# Mutating a nanobody against a green algal peptidylprolyl isomerase

The target is a peptidylprolyl isomerase from Chlorophyta, possibly a single domain of it.

Target sequence: MAPAPLVDITLLVAGNGKYYPKDGETVAVHYIMRRQDGTIIDNSYERAKPFTFGVSLGDVLPGWNEVVKQMSVGDKAECVLPPNLMYSAKGLPGLIEPNMNIHLEVELVSIQTSADTDQGNDKRRRNR

Starting nanobody, numbered sequentially along the chain: EVQLVESGGGLVQAGGSLRLSCVASGIKNISLWMAWYRQPPGNERDWVATILLDSATSADSVKGRFTVSRDNAKNTLYLQMNSLEPEDTATYYCWDARYDIWGQGTLVTVSS

Folding the sequences together gives this model.
């Protein structure tokens, strides 16, 4: 029996339901990060470029990995990330108060394999 | 082991500018969540500016004068300090929120 996820997500838009990120893969996401009162902390859509990071490679705080690993390409979801998966008791001064939950809306735009630079394999071809 | 090393401090006249650097080593990618603090002589350490991904904010006392930025290719966080005042005299520290570590600091002295 698979362990329960650390973060529950709510799908807003269903994607392909097939291609989920694996550890070591690079994902591209769009997101809106908000405080509990709804004010925006950061919004990737305003930059017209997705945020990219390596899954479970230490690139990001744990909450990001917990969310994207539950998402297929094309999914848009929302969740509340607890402080122990994000900024903890320290917070991030000027932006995130101590022990603050983070409200995240996230769209999984694409997944790239670790082989893109050397092997020439495309994730799309591999996941058929 | 992750380490942060600040540099770029020195003596500057009021109205002048300095750019501080904080180089991260022992990691492949500089953290996306970092901050600058400063400790004036004989005083407590104060928050100066924070960067989260591409969003940034700064303390009211330095707003409009100090800008924080990051160069991912060089694993370096910067603090551009303009229109310096004697009250900006302090040891400046970078802080990495991911690892909860500090650099050794770099001294900035602003003379009148």
């Amino acid at each position: 029996m698979a362990p329960a996820p650390l973060v529950d997500i709510t799908l807003l838009v269903a994607g392909n339901g097939k291609y989920y990120p694996k550890d070591g893969e690079t994902v591209a996401v769009h997101y809106i990060m908000r405080r509990q009162d709804g004010t925006i902390i950061d919004n990737s859509y305003e930059r017209a470029k997705p945020f990219t990071f390596g899954v479970s490679l230490g690139d990001v705080l744990p909450g990001w990995n917990e969310v994207v690993k539950q998402m297929s390409v094309g999914d848009k979801a929302e969740c509340v990330l607890p402080p122990n998966l994000m900024y903890s008791a320290k917070g991030l001064p000027g932006l995130i108060e101590p022990n603050m939950n983070i409200h995240l809306e996230v769209e999984l735009v694409s997944i790239q394999t670790s082989a893109d630079t050397d092997q020439g394999n495309d994730k799309r071809r591999r996941n058929r | 082991e992750v380490q942060l090393v600040e540099s770029g401090g020195g003596l500057v006249q009021a109205g002048g500018s300095l750019r501080l650097s904080c180089v991260a080593s022992g990691i492949k990618n500089i953290s996306l969540w970092m901050a600058w603090y400063r400790q004036p002589p004989g005083n407590e350490r104060d928050w100066v500016a924070t960067i989260l991904l591409d969003s940034a904010t700064s303390a009211d006392s330095v707003k409009g004068r100090f800008t924080v930025s990051r160069d991912n290719a060089k694993n370096t966080l910067y603090l551009q300090m303009n229109s310096l005042e004697p009250e900006d005299t302090a040891t400046y520290y970078c802080w990495d929120a991911r690892y909860d570590i500090w650099g050794q600091g770099t001294l900035v002295t602003v003379s009148s």

All structures and binding changes described here are computed predictions, not measurements.

## Variant 1

With L32M in CDR1 and T50I in CDR2, the nanobody is predicted to bind far more weakly than the starting design, our template. The template's Leu32 rests against target Phe51, while its Thr50 touches target Leu92 and hydrogen-bonds to the Pro93 backbone. Isoleucine lacks threonine's hydroxyl, a plausible cost, but the variant has no reliable pose to inspect.

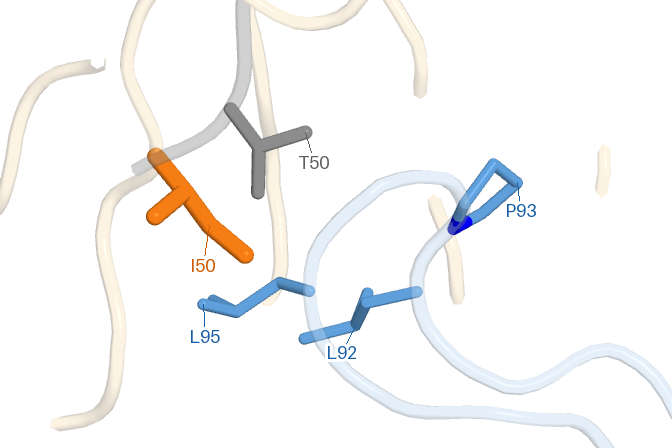
T50I near target Leu92, Pro93 and Leu95, with the old side chain gray, the new one orange and target residues blue. In every panel, a dashed line is a polar contact in that particular model; the description keeps to bonds found in a majority of the models.

## Variant 2

Pairing L32I with S55D in CDR2 gives much weaker predicted binding. Binder Ser55 normally hydrogen-bonds to target Asp42, so aspartate would bring two negative charges together. Repulsion is only an inference, since the variant cannot be placed with confidence.

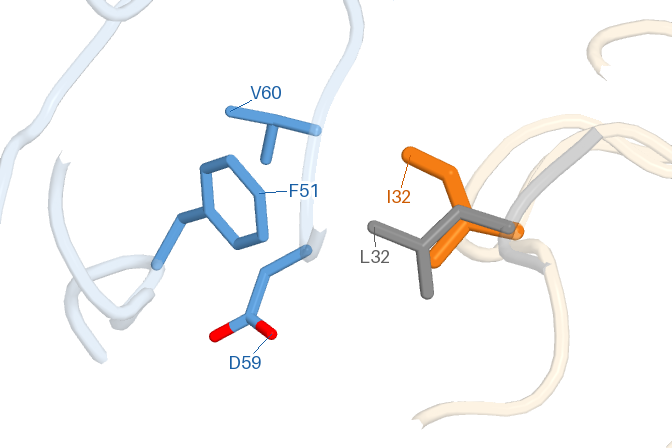
L32I, overlaid on the template's pose, near target Phe51, Asp59 and Val60.

## Variant 3

N29D in CDR1, together with S55D, is also predicted to bind far more weakly. Binder Asn29 only grazes target Asp59, but both mutations put acids near target acids. The pose is uncertain, though suspicion of S55D grows.

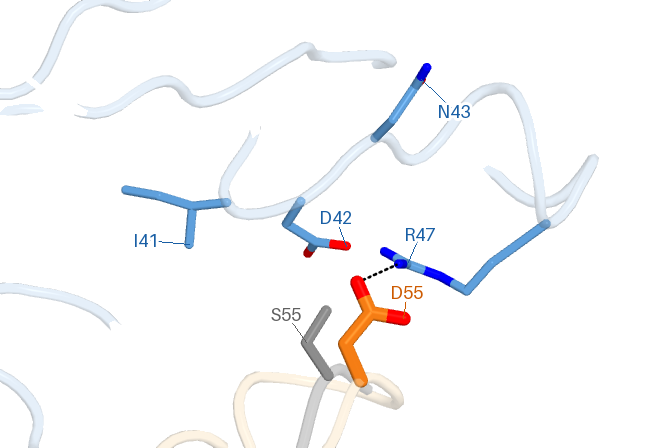
S55D beside target Ile41, Asp42 and Arg47.

## Variant 4

Combining L32N with T57F in CDR2 weakens predicted binding. Binder position 32 trades packing against target Phe51 for a hydrogen bond to the Asp59 backbone. The new Phe57 keeps target Leu95 but loses Gly94. The lost packing may outweigh the gains, which include binder Leu53 reaching target Trp64.

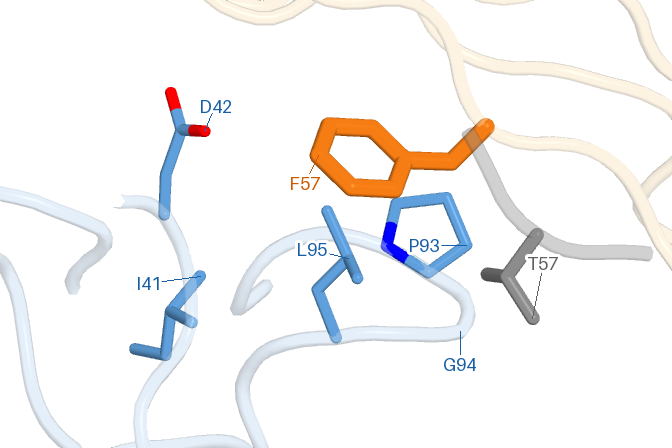
T57F near target Pro93, Gly94 and Leu95.

## Variant 5

L52T in CDR2 plus W95V in CDR3 is predicted to bind much more weakly. The template's Leu52 nestles among target Leu92, Leu95 and Ile96, and its Trp95 lies against target Lys90. Both replacements are smaller and probably give up nonpolar contact, although no trustworthy pose emerges.

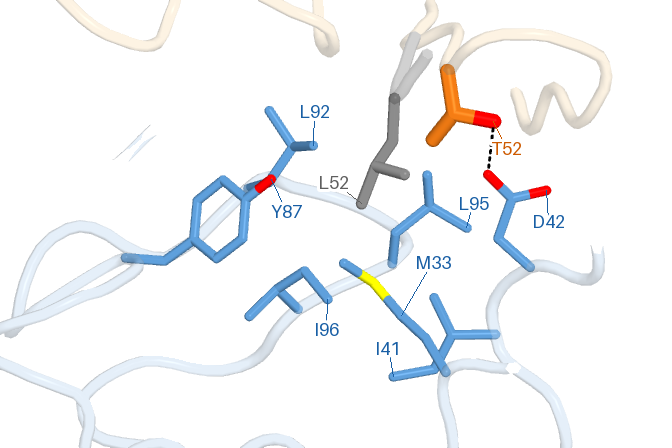
L52T among target Leu92, Leu95 and Ile96.

## Variant 6

With T57A and the CDR3 mutation D100E, predicted binding is weaker. Binder Ala57 still touches target Gly94 and Leu95. Binder Glu100 keeps the salt bridge to target Lys90 but no longer packs against it, and framework Tyr37 loses target Pro93. Conserving a charge need not conserve the fit around it.

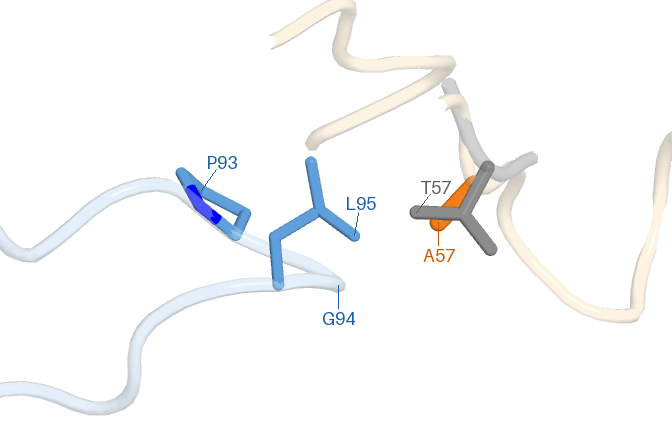
T57A beside target Pro93, Gly94 and Leu95.

## Variant 7

The L32I and T50N variant is predicted to bind far more weakly. Asparagine can hydrogen-bond, but it differs in reach from binder Thr50 and lacks the methyl group that may suit target Leu92. With the pose unresolved, L32I could equally be responsible.

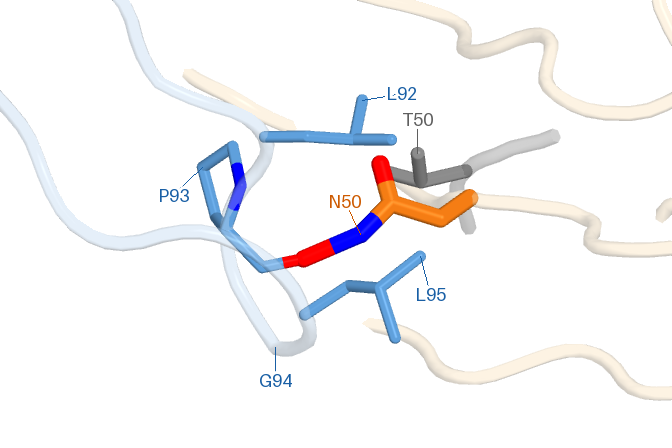
T50N near target Leu92, Pro93 and Leu95.

## Variant 8

L52A with D100R sharply weakens predicted binding. Alanine removes most of binder Leu52's hydrophobic side chain, and arginine puts a positive charge where Asp100 paired with target Lys90. Either could explain why no dependable complex is modelled.

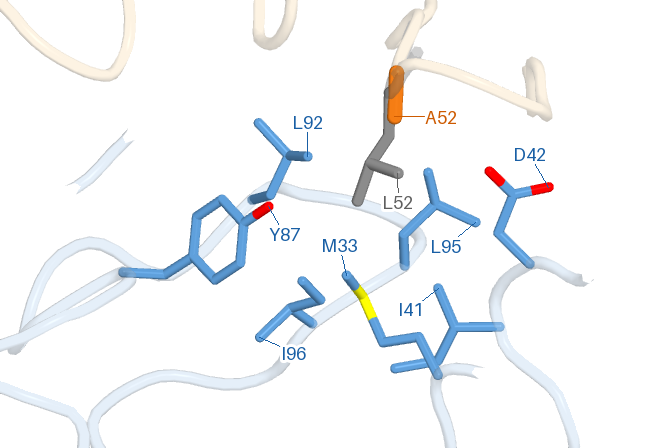
L52A, overlaid on the template's pose, near target Leu92, Leu95 and Ile96.

## Variant 9

Carrying I51Y in CDR2 and D100Y, the nanobody is expected to bind much more weakly. Binder Ile51 hardly reaches target Leu92, so tyrosine there might instead disturb the nanobody's own packing. Binder Tyr100 cannot form the salt bridge to target Lys90. The pose is too uncertain to check either idea.

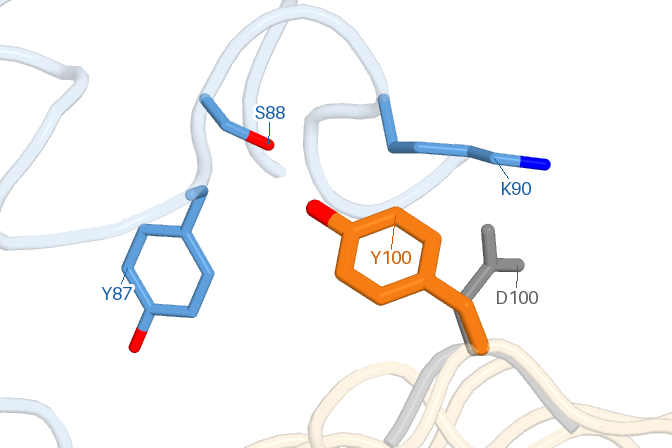
D100Y, overlaid on the template's pose, near target Tyr87, Ser88 and Lys90.

## Variant 10

T50I and L53E, both in CDR2, give far weaker predicted binding. Binder Leu53 lies against target Tyr31 and Phe51, an aromatic surface unlikely to welcome a carboxylate. Binder Thr50 again loses its hydroxyl, and no convincing pose results.

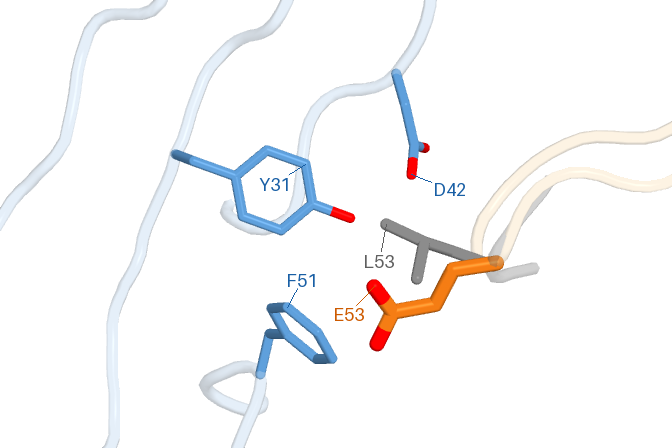
L53E, overlaid on the template's pose, near target Tyr31, Asp42 and Phe51.

## Variant 11

L52P plus D100T is predicted to bind much more weakly. Proline replaces a well-packed leucine and may distort CDR2, while threonine removes the charge facing target Lys90. Without a reliable structure, both explanations remain inferences.

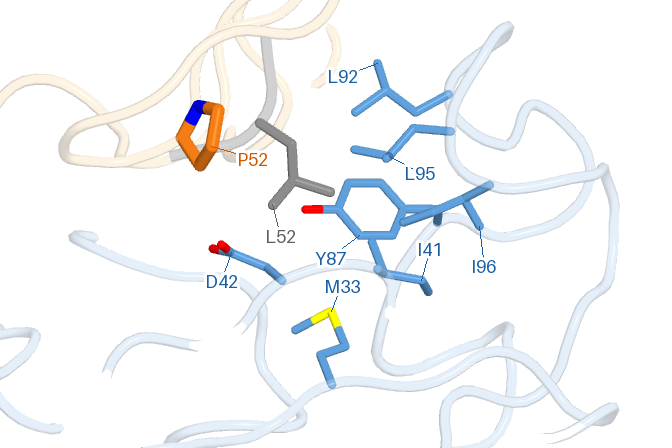
L52P near target Leu92, Leu95 and Ile96.

## Variant 12

With L32Y and W33E in CDR1, the nanobody is predicted to bind far more tightly and becomes the template. Binder Tyr32 spans target Phe51 and Val60. Binder Glu33 retains tryptophan's packing against target Leu61, Tyr87 and Leu92, but loses Val60 and the hydrogen bond to Tyr87.

Binder Leu52 now also reaches target Tyr87, and binder Trp95 reaches target Leu92. Removing the bulky indole may let these neighbors settle closer while tyrosine takes over the Val60 contact, but neither mutation can be credited alone.

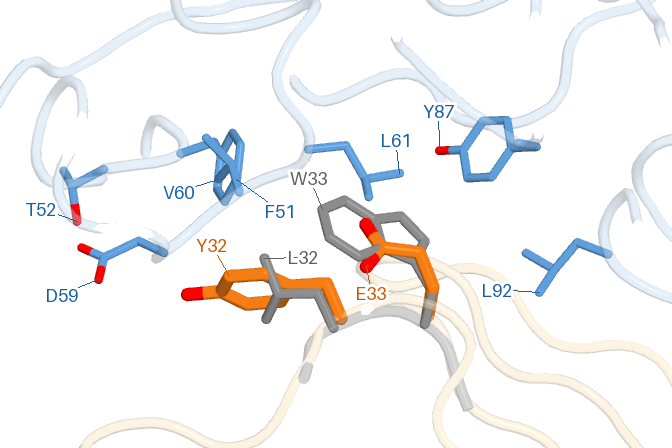
W33E and L32Y near target Phe51, Val60, Leu61, Tyr87 and Leu92.

## Variant 13

E33I with L53Y is predicted to bind far more weakly than the new template. Binder Ile33 keeps the same partners, while binder Tyr53 holds target Phe51 but loses Tyr31. Elsewhere, binder Tyr37 leaves target Pro93, binder Asp54 loses its salt bridge to target Arg47, and binder Ser55 loses a hydrogen bond to the target's Ile41 backbone. These scattered losses suggest the nanobody has shifted.

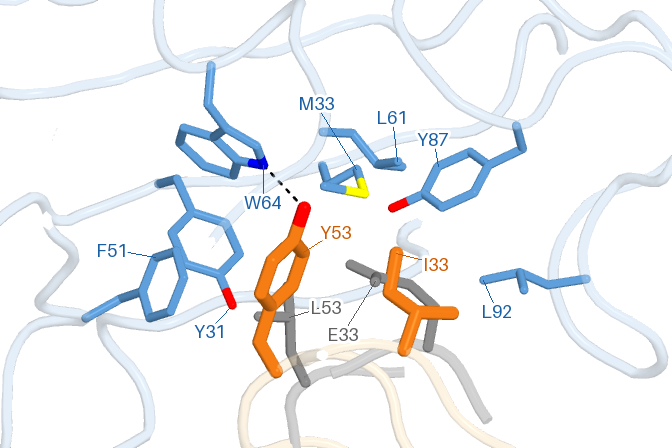
L53Y and E33I near target Tyr31, Phe51, Leu61 and Tyr87.

## Variant 14

T57W and the CDR3 mutation R98Y weaken predicted binding. Binder Trp57 exchanges target Gly94 for Asp42. Binder Tyr98 lies against target Val60 and Leu61 but lacks arginine's hydrogen bonds to the Gly58 and Asp59 backbone. The links to target Arg47 and Ile41 also disappear. New contacts from binder Tyr32, Trp47 and Leu53 apparently cannot compensate.

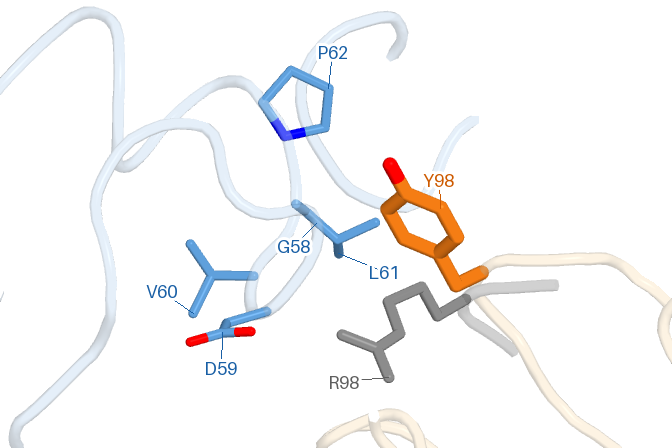
R98Y beside target Gly58, Asp59, Val60 and Leu61.

## Variant 15

After E33L and R98K, predicted binding is much weaker. Binder Leu33 loses target Leu61, and binder Lys98 keeps the hydrogen bond to target Gly58 but loses Asp59. The polar links to target Arg47 and Ile41 vanish again. Both aliphatic replacements of Glu33 have fared badly, hinting that glutamate suits this site, though each came with another mutation.

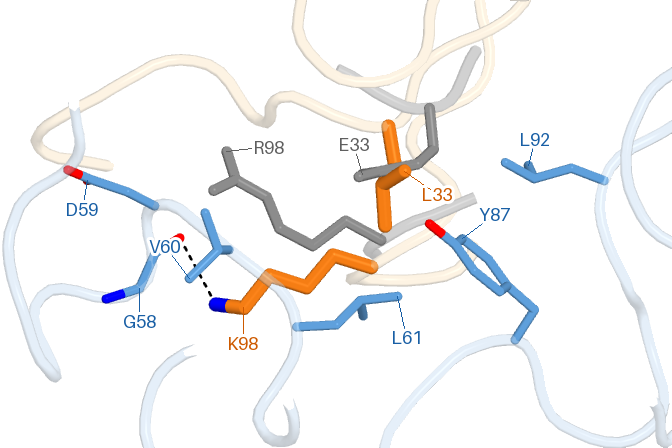
R98K and E33L near target Gly58, Asp59, Leu61 and Tyr87.

## Variant 16

Y32S with D54G in CDR2 leaves predicted binding about the same, and the template stays. Binder Ser32 only brushes target Phe51 and Asp59. Binder Gly54 gives up the salt bridge to target Arg47, but its backbone hydrogen-bonds to target Asp42, and binder Glu33 gains a hydrogen bond to target Tyr87. Gains and losses may cancel.

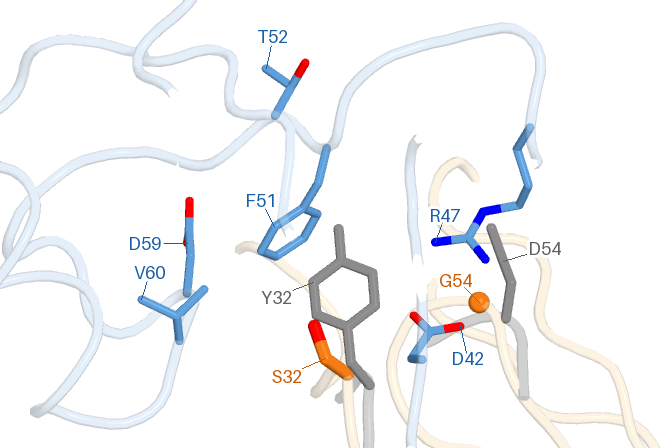
Y32S and D54G near target Asp42, Arg47, Phe51 and Asp59.

## Variant 17

L53Y plus D54E is predicted to bind about as tightly as the template, which is kept. Binder Tyr53 contacts target Asp42, Phe51 and Trp64, hydrogen-bonding to the last. Binder Glu54 touches target Arg47 without a salt bridge, and binder Thr50 loses target Leu92. Tyrosine thus seems tolerable at 53, pointing tentatively to E33I as the liability in variant 13.

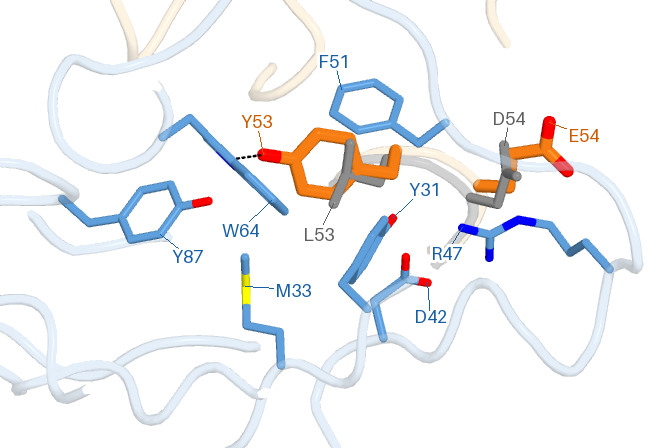
L53Y and D54E near target Asp42, Arg47, Phe51 and Trp64.

## Variant 18

K28R in CDR1, together with D54G, is predicted to bind more tightly, and both mutations join the template. Binder Lys28 had no stable contact, whereas Arg28 lies against target Leu57 and forms a salt bridge with Asp59. Binder Gly54 again swaps target Arg47 for a backbone hydrogen bond to Asp42. Arginine's reach and glycine's flexibility may both contribute.

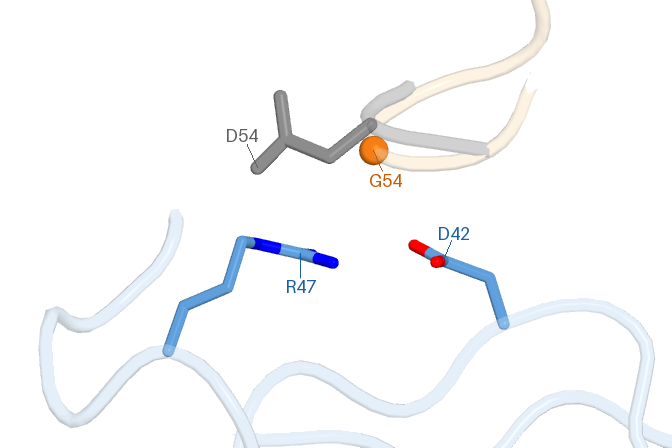
D54G beside target Asp42 and Arg47.

## Variant 19

L52Y with T57A gives weaker predicted binding. Binder Tyr52 gains target Met33 and Leu95 but loses Ile96, while binder Ala57 keeps its partners. Binder Tyr32 and Trp95 add contacts, yet binder Glu33 and Arg98 lose target Leu61, and binder Thr50 loses target Leu95. The larger ring may displace its neighbors.

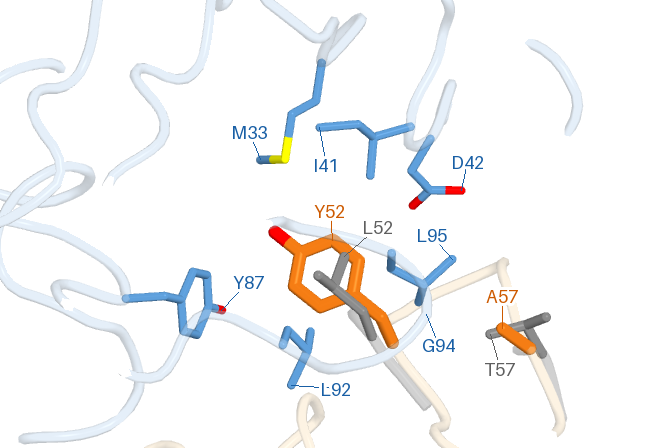
L52Y and T57A near target Met33, Tyr87, Gly94 and Leu95.

## What this target wants from a binder

The best design is variant 18, which carries K28R, L32Y, W33E and D54G. It has a confidently modelled interface and is predicted to bind far more tightly than the start.

Final sequence: EVQLVESGGGLVQAGGSLRLSCVASGIRNISYEMAWYRQPPGNERDWVATILLGSATSADSVKGRFTVSRDNAKNTLYLQMNSLEPEDTATYYCWDARYDIWGQGTLVTVSS

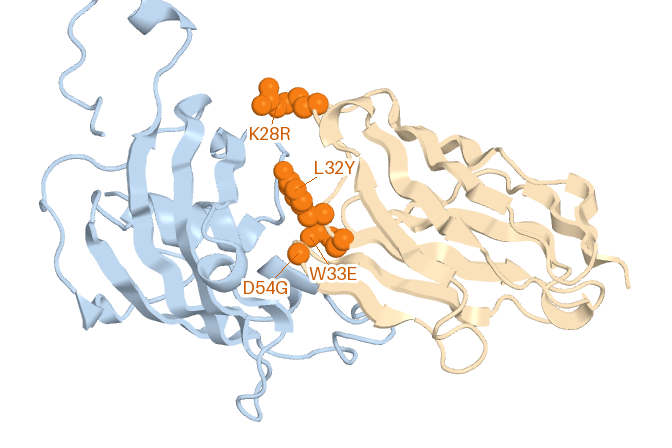
The final complex, with the target pale blue, the binder pale orange and side chains that differ from the start as orange spheres.

The predictions favor a hydrophobic center, with binder Leu52 against target Ile41, Tyr87, Leu92 and Ile96, and binder Leu53 and Tyr32 around target Phe51. Beside it, they favor glutamate at binder position 33 over the hydrophobic residues tried, for reasons the contacts leave unclear. Binder Tyr37, Trp47, Thr57 and Trp95 cover the target loop from Lys90 to Leu95.

Around this center, they favor complementary charges: binder Arg28 for target Asp59, and binder Asp100 for target Lys90. They also favor small hydroxyl side chains at binder positions 50 and 55, and arginine at 98. Glycine can serve at 54, where the salt bridge appears dispensable.

The predictions discourage acids at binder positions 53 and 55, shrinking or enlarging Leu52, and removing the charge at 100. Because every variant carries paired mutations, each single-position preference remains an inference.